The binder covers a patch of its target where the face of a helix lies beside an extended loop, mixing hydrophobic side chains with polar groups and exposed backbone. The target is 2-amino-4-hydroxy-6-hydroxymethyldihydropteridine pyrophosphokinase from Reinekea, and the binder is an 84-residue minibinder.

Target sequence: MKQVYIGLGSNLGVPATQLHQAIDRLAALPDSQELSLSPWYKTSAVGGPPDQPDYLNAVCSLQTDLSPEHLLTALQAIESEAGRERTIRWGPRTLDLDIIWYEQVELATSRLTLPHPRAHLRAFVLQPLLDLNADFLLHDMALQAWRDAVDGQNIQQV

Starting binder: SREERIERKLKSLSRLVEQLVKLYLVALEELEEAIREAEAGAGNGDESAKKLAEELKRMIKKYKALSKKTRKKNQARFEKILSQ

Predicted complex (target, then binder):
């Protein structure tokens, strides 16, 4: 099995129920095991108006035999299910599941770029990754080096 | 080794359970606060606030049911790991 890191987040007042349901589905993925979850982080919208809703983020670790493309398809199915269970009407996509890194895989297709091309620019990805694996190298650099470079991004552990 | 695999699986599941509990508590606090605000608006005759309060109460019921189902699944997962 290969280790993967998956980013989880909601960006527009999404109830935590959608995040919880996504985690239940991730824990039940076929050919996969050992789901682990970082602490949750709250952020105010970076660079946006001060009255924007809170954003919740975490990263999970999973071991899988799913190919990168099959994993992407499974994540997209989970996102689509969340969109169909609309008890509160909101605008654009309310749940984000992103593959950050897939062990021993580098690729760039129209559907998928691995490692994720912007993960190293986001404190709300970097800090959860540090919590799961402080020694992990992202884009060939130490996570702490990336984290220090975005120190101006405010996040609060929940 | 077998012991190392069991310990790794227990650690991963324990982290998952801890963070699901924290998510649940944050969500519950946020929903209860939103309900109090909507009920205050409903008391002032705001019909949109009445509808919102009812919808939020349905959401909190659903989430409590979901959390209960997840706890049962995770208890079974712990038992399976420990029986290996």
């Amino acid at each position: 099995m290969k280790q993967v890191y998956i980013g989880l987040g909601s960006n527009l007042g999404v109830p935590a129920t959608q995040l919880h349901q996504a985690i239940d589905r991730l824990a039940a993925l076929p050919d996969s095991q050992e789901l682990s979850l970082s602490p949750w982080y709250k952020t105010s919208a970076v660079g946006g108006p001060p009255d924007q809703p809170d954003y919740l983020n975490a990263v999970c670790s999973l071991q899988t035999d799913l190919s990168p493309e099959h994993l992407l398809t499974a994540l997209q199915a989970i996102e689509s299910e969340a969109g169909r269970e609309r008890t509160i009407r909101w605008g654009p996509r309310t749940l984000d599941l992103d593959i950050i890194w897939y062990e021993q895989v580098e690729l760039a297709t129209s559907r998928l770029t691995l490692p994720h091309p912007r993960a190293h620019l986001r404190a709300f990805v970097l800090q959860p990754l540090l919590d799961l694996n402080a020694d992990f190298l992202l884009h060939d650099m130490a996570l702490q080096a990336w984290r220090d470079a975005v120190d101006g991004q405010n996040i609060q552990q929940v | 080794s077998r012991e190392e695999r069991i310990e790794r699986k227990l650690k991963s599941l324990s982290r998952l359970v801890e963070q699901l509990v924290k998510l649940y508590l944050v969500a519950l606090e946020e929903l209860e606060e939103a309900i109090r605000e909507a009920e205050a608006g409903a008391g002032n005759g705001d019909e949109s606030a009445k509808k919102l309060a009812e919808e939020l109460k349905r959401m909190i019921k659903k989430y409590k049911a979901l959390s209960k189902k997840t706890r049962k699944k995770n208890q079974a997962r712990f038992e399976k790991i420990l029986s290996q």

All structures and binding outcomes here come from computation, not experiment.

At the start, the binder's first helix follows the target loop from Glu34 to Trp40 and also touches the target helix around His20. Its second helix meets that same target helix between Ala16 and Asp24. Each design is made from the current lead and compared with it, beginning with the starting binder. Substitutions always refer to the binder.

Leu16, in the binder's first helix, rests against target Leu35 and Leu37. What does L16H do?

Prediction: Computed binding goes up, and this design becomes the current lead. His16 keeps both leucine contacts, adds target Ser36 and hydrogen bonds to the backbone of target Leu37. The binder shifts, so that its Lys9 forms a salt bridge with target Glu34 and its Ser12 hydrogen bonds to target Ser36, while its Gln19 loses a backbone hydrogen bond to target Trp40. Histidine probably suits this loop because it offers both a flat packing surface and a polar partner for exposed backbone.

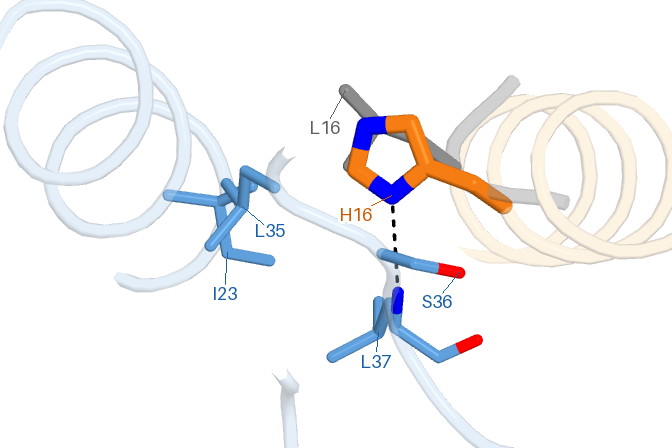
L16H beside target Ile23, Leu35, Ser36 and Leu37, with the old side chain gray, the new one orange and target residues blue. Dashes in these pictures mark polar contacts in a single prediction; a bond that most other predictions lack is treated as absent in the text.

Binder Leu20 touches target Ile23. Tyr63, on the binder's second helix, lies against target Thr17 and His20 and hydrogen bonds to the latter. How does L20M+Y63F fare?

Prediction: The pair is predicted to weaken binding greatly, and no reliable bound arrangement emerges. Phenylalanine lacks tyrosine's hydrogen-bonding hydroxyl, a plausible cause, though the two substitutions are not separated here.

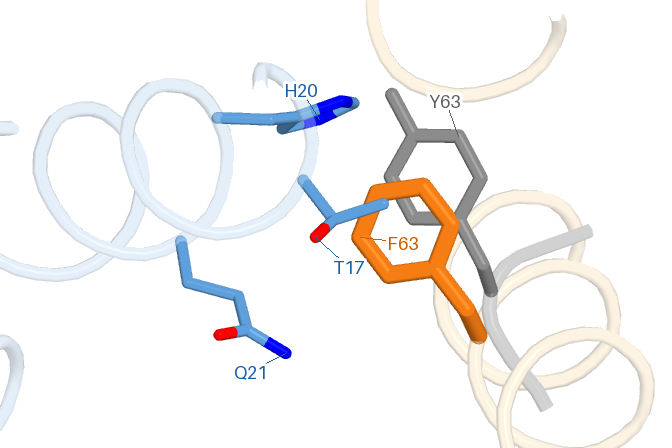
Y63F overlaid on the lead's pose, near target Thr17, His20 and Gln21.

Binder Ser12 hydrogen bonds to target Ser36, as binder Tyr63 does to target His20. What follows from S12I+Y63F?

Prediction: Computed binding falls sharply, leaving the binder's placement uncertain. Each helix gives up a hydroxyl, which may loosen two parts of the interface at once.

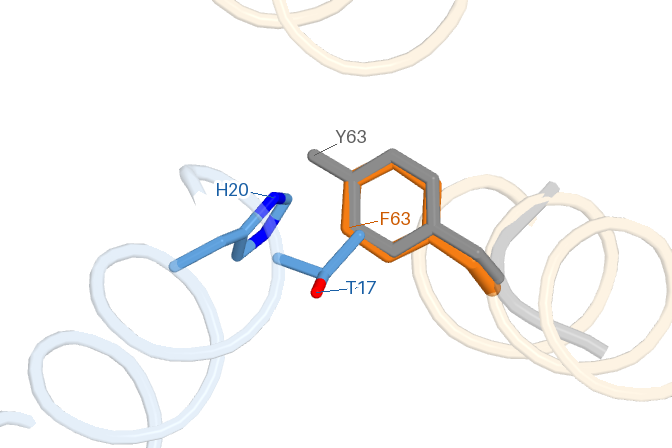
Y63F overlaid on the lead's pose, with target Thr17 and His20.

Binder His16 sits along target Leu35 to Leu37 and bonds to the backbone there, while binder Tyr63 meets target Thr17 and His20. What is the effect of H16Y+Y63F?

Prediction: Binding is expected to be much weaker, and the new contacts cannot be assigned. Tyrosine may be too long to reproduce histidine's backbone bond, but the hydroxyl missing from position 63 could also be responsible.

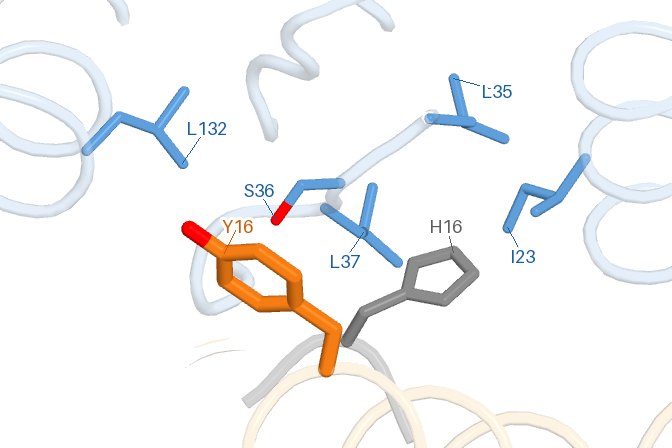
H16Y overlaid on the lead's pose, among target Ile23, Leu35, Ser36, Leu37 and Leu132.

In the current lead, Glu55 of the second helix has no lasting contact with the target. Does E55D change anything?

Prediction: Computed binding stays about the same, so the substitution is not kept. Asp55 likewise finds no regular partner, and shortening an unengaged side chain while keeping its charge probably matters little.

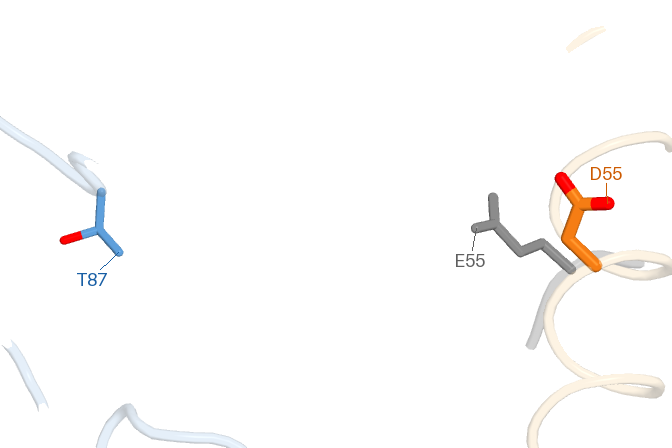
E55D with target Thr87.

On the binder's first helix, Ala27 contacts target Ala16 and Thr17, and Leu31 touches the same threonine. How does the complex respond to A27I+L31H?

Prediction: Computed binding goes down steeply, with no dependable model of the complex. Branched isoleucine may crowd a close approach between helices, and histidine may be a poor replacement for leucine's nonpolar contact. Either could account for the loss.

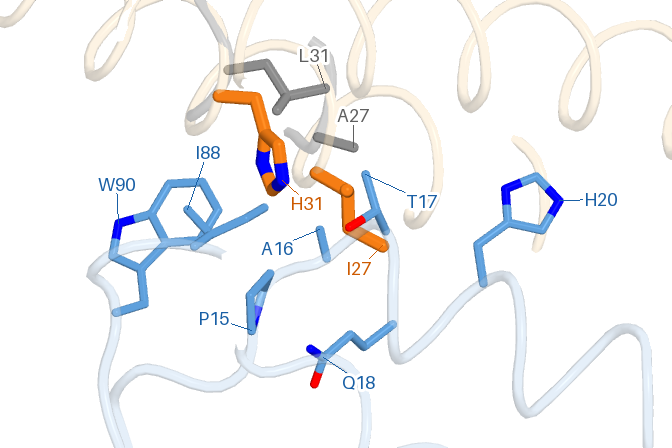
A27I+L31H overlaid on the lead's pose, near target Pro15, Ala16, Thr17, Ile88 and Trp90.

Binder Tyr63 bonds to target His20, and one turn along, binder Leu66 only grazes target Gln21 and Asp24. What happens with Y63F+L66F?

Prediction: This design is predicted to weaken binding severely, and its docking is unresolved. Besides removing the hydroxyl, it puts a bulky nonpolar ring beside polar target residues, which could add a second penalty.

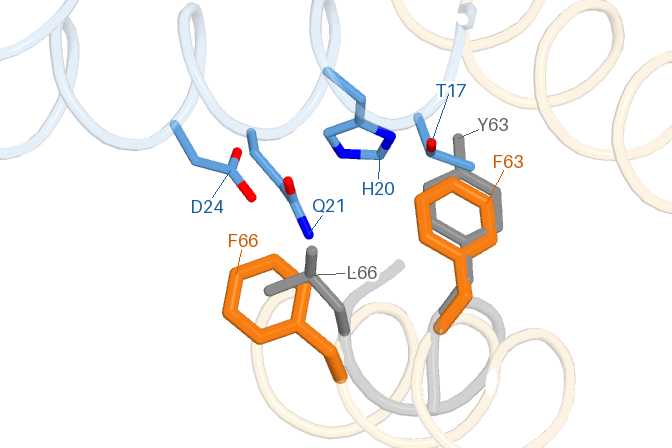
Y63F+L66F overlaid on the lead's pose, with target Thr17, His20, Gln21 and Asp24.

Binder Gln19 lies across target Leu37, Ser38, Pro39 and Trp40, and binder Glu30 hydrogen bonds to the backbone of target Ala16. Which way does Q19W+E30V move binding?

Prediction: Computed binding drops a long way, and no trustworthy pose is found. Tryptophan may be too large to lie along the loop, and valine's side chain cannot accept a hydrogen bond. Their shares of the loss are unknown.

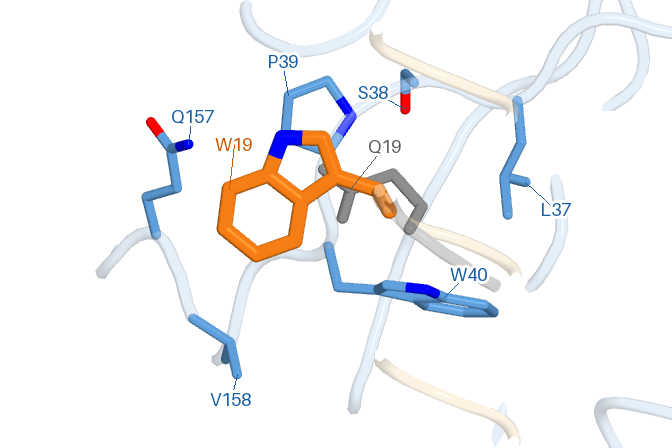
Q19W overlaid on the lead's pose, beside target Leu37 to Trp40, Gln157 and Val158.

What does Q19G alone do at that same binder position facing target Leu37 to Trp40?

Prediction: It is predicted to weaken binding greatly. Gly19 makes a backbone hydrogen bond to target Trp40, but glutamine's packing is gone. So are the salt bridges from binder Lys9 and Glu37 to target Glu34 and Arg89, and new contacts, such as binder Leu23 with target Trp40, do not compensate. Glutamine's fit against the loop seems important, and glycine may also destabilize the helix.

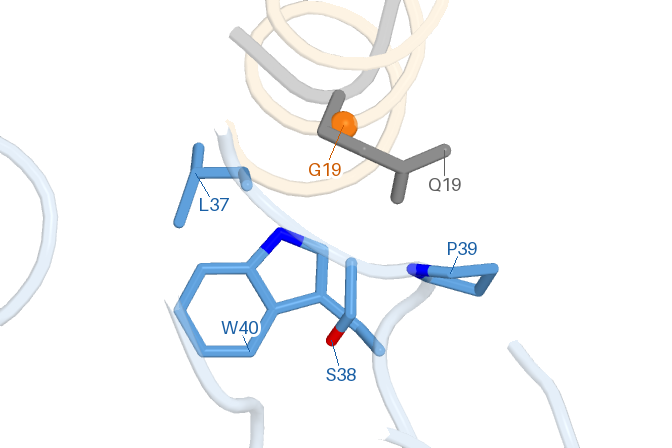
Q19G with target Leu37, Ser38, Pro39 and Trp40.

Binder Ala27 sits against target Ala16 and Thr17, whereas binder Glu55 has no regular partner. What comes of A27K+E55D?

Prediction: Computed binding goes down heavily, and the binder cannot be placed with confidence. Since E55D alone is about neutral, A27K is the likely cause. Both isoleucine and lysine at position 27 appear in much poorer designs, suggesting room for only a small side chain.

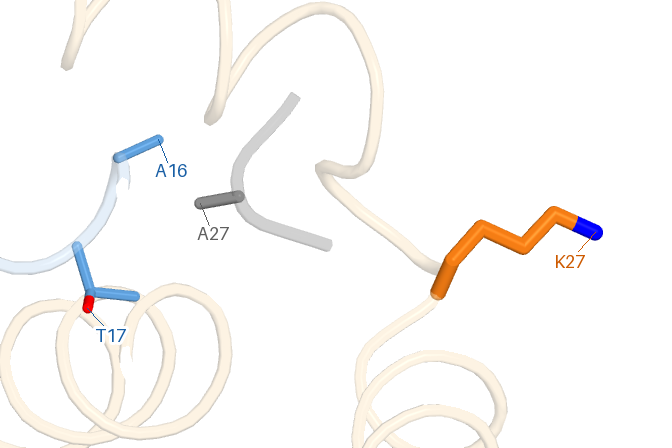
A27K overlaid on the lead's pose, next to target Ala16 and Thr17.

Binder Lys9 pairs with target Glu34, and binder Tyr63 engages target Thr17 and His20. How does K9E+Y63H compare with the current lead?

Prediction: Modelled binding is far weaker, with no reliable contacts to inspect. Glutamate would face a like charge instead of forming a salt bridge, and histidine may lack tyrosine's reach. Both could contribute.

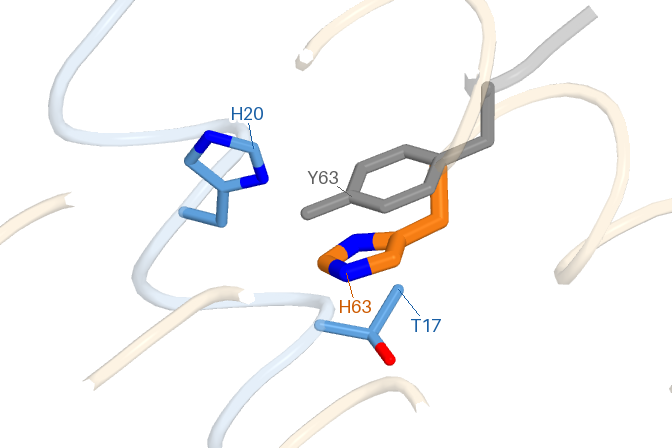
Y63H with target Thr17 and His20.

Binder Ser12 hydrogen bonds to target Ser36 through both its backbone and its side chain. What does S12I do by itself?

Prediction: Computed binding goes down. Ile12 only brushes target Ser36, the salt bridges to target Glu34 and Arg89 disappear, and binder Arg15 leaves target Pro39. Serine's hydrogen bonds probably help align the helix. The loss is smaller than with S12I+Y63F, which suggests that Y63F carries its own cost.

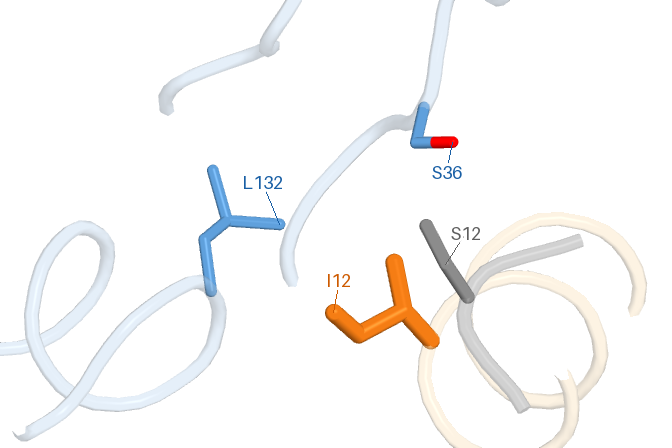
S12I with target Ser36 and Leu132.

Binder Glu37 forms a salt bridge with target Arg89, and binder Leu66 skims target Gln21 and Asp24. What is the result of E37L+L66D?

Prediction: The pair is predicted to weaken binding sharply and yields no convincing complex. Leucine cannot keep the salt bridge, and the new aspartate may repel target Asp24, though neither effect is isolated.

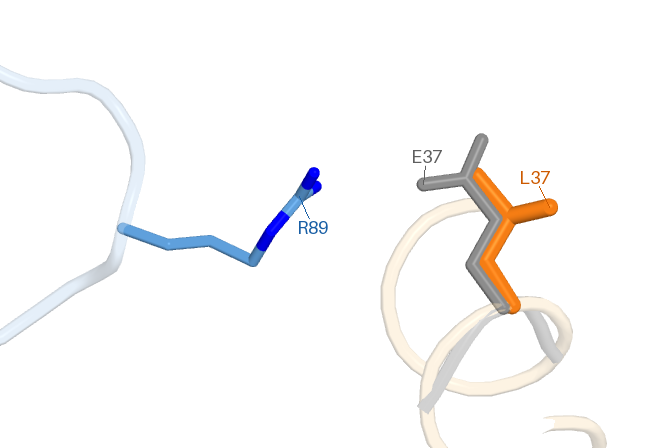
E37L overlaid on the lead's pose, beside target Arg89.

In the binder's first helix, Leu20 touches target Ile23 and Val26 touches target Ala16. How does L20M+V26I fare?

Prediction: The pair is predicted to strengthen binding and joins L16H in the current lead. Met20 reaches target His20 and Leu37 as well as Ile23, and Ile26 adds target Val158 to its Ala16 contact. Target Trp40 gains packing from binder Leu23 and a hydrogen bond to its backbone from binder Gln19, while binder Arg15 loses contact with target Pro39. Slightly longer hydrophobic side chains probably fill spare space, but the credit cannot be divided between them. Met20's fit here also points to Y63F as the likelier problem in L20M+Y63F.

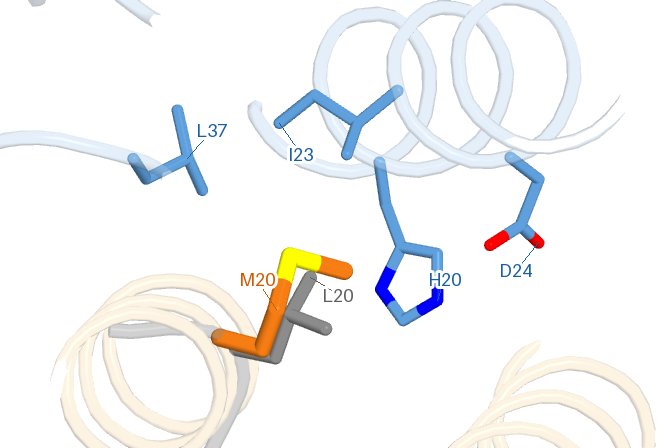
L20M among target His20, Ile23, Asp24 and Leu37.

Binder Leu31 now makes only light contact with target Thr17, and Arg77, on the binder's second helix, hydrogen bonds to the backbone of target Leu35. What does L31K+R77Q do?

Prediction: Computed binding falls steeply, and the bound geometry is uncertain. Glutamine may be too short to reach the loop, or lysine may bring charge where it is poorly tolerated. The contacts do not settle which.

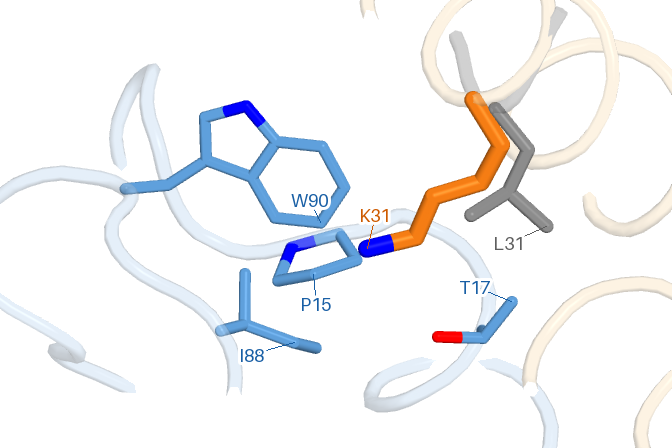
L31K overlaid on the lead's pose, near target Pro15, Thr17, Ile88 and Trp90.

Binder Glu30 hydrogen bonds to the backbone of target Ala16, and binder Tyr63 to the side chain of target His20. What follows from E30D+Y63F?

Prediction: This design is predicted to weaken binding greatly. Asp30 makes no lasting contact, and Phe63 still lies against target Thr17 and His20 but without the hydrogen bond. Binder Thr70 also loses its bond to target His20, while binder Met20 and Leu23 part from target Leu37 and Trp40, respectively. Both substitutions look conservative, yet glutamate's length and tyrosine's hydroxyl may each help hold the interface together.

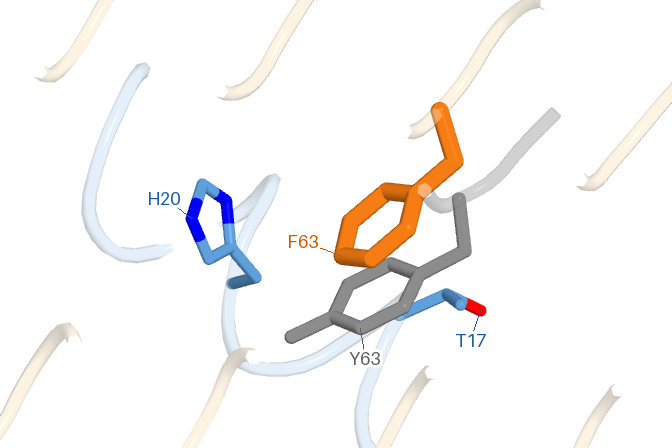
Y63F with target Thr17 and His20.

The best design overall is L16H+L20M+V26I, with a confidently modelled interface and far better computed binding than the starting binder.

Final binder: SREERIERKLKSLSRHVEQMVKLYLIALEELEEAIREAEAGAGNGDESAKKLAEELKRMIKKYKALSKKTRKKNQARFEKILSQ

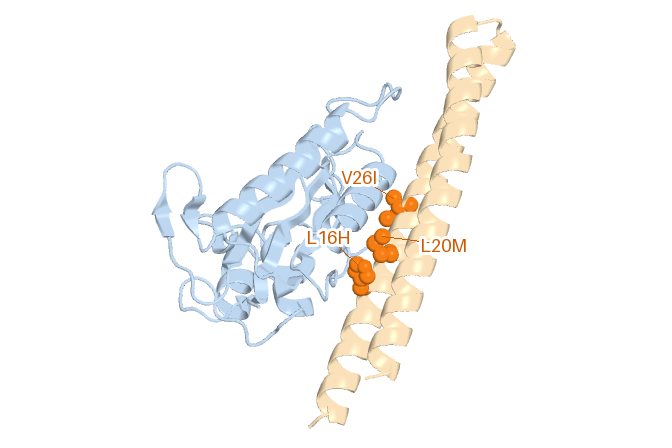
The whole final complex, with the target pale blue, the binder pale orange and side chains that differ from the start as orange spheres.

Against this target, the predictions favor a hydrophobic center surrounded by well-placed polar groups. In the center, binder Met20, Leu23 and Ile26 cover the target helix and reach target Leu37, Trp40 and Val158, while binder position 27 appears to need something as small as alanine. Along the target loop, the favored binder residues are a positive Lys9 opposite target Glu34, a small polar Ser12, and His16 and Gln19, which both pack and hydrogen bond to backbone.

The predictions also favor keeping binder Tyr63, which joins binder Thr70 in hydrogen bonding to target His20, and the long binder side chains Glu30 and Arg77, which reach target backbone. The evidence at positions 30, 63 and 77 comes only from paired substitutions. The changes to avoid appear to be removing hydroxyls that bond to the target, shortening side chains that reach its backbone, adding bulk at close approaches, and placing negative charge near target Glu34 or Asp24.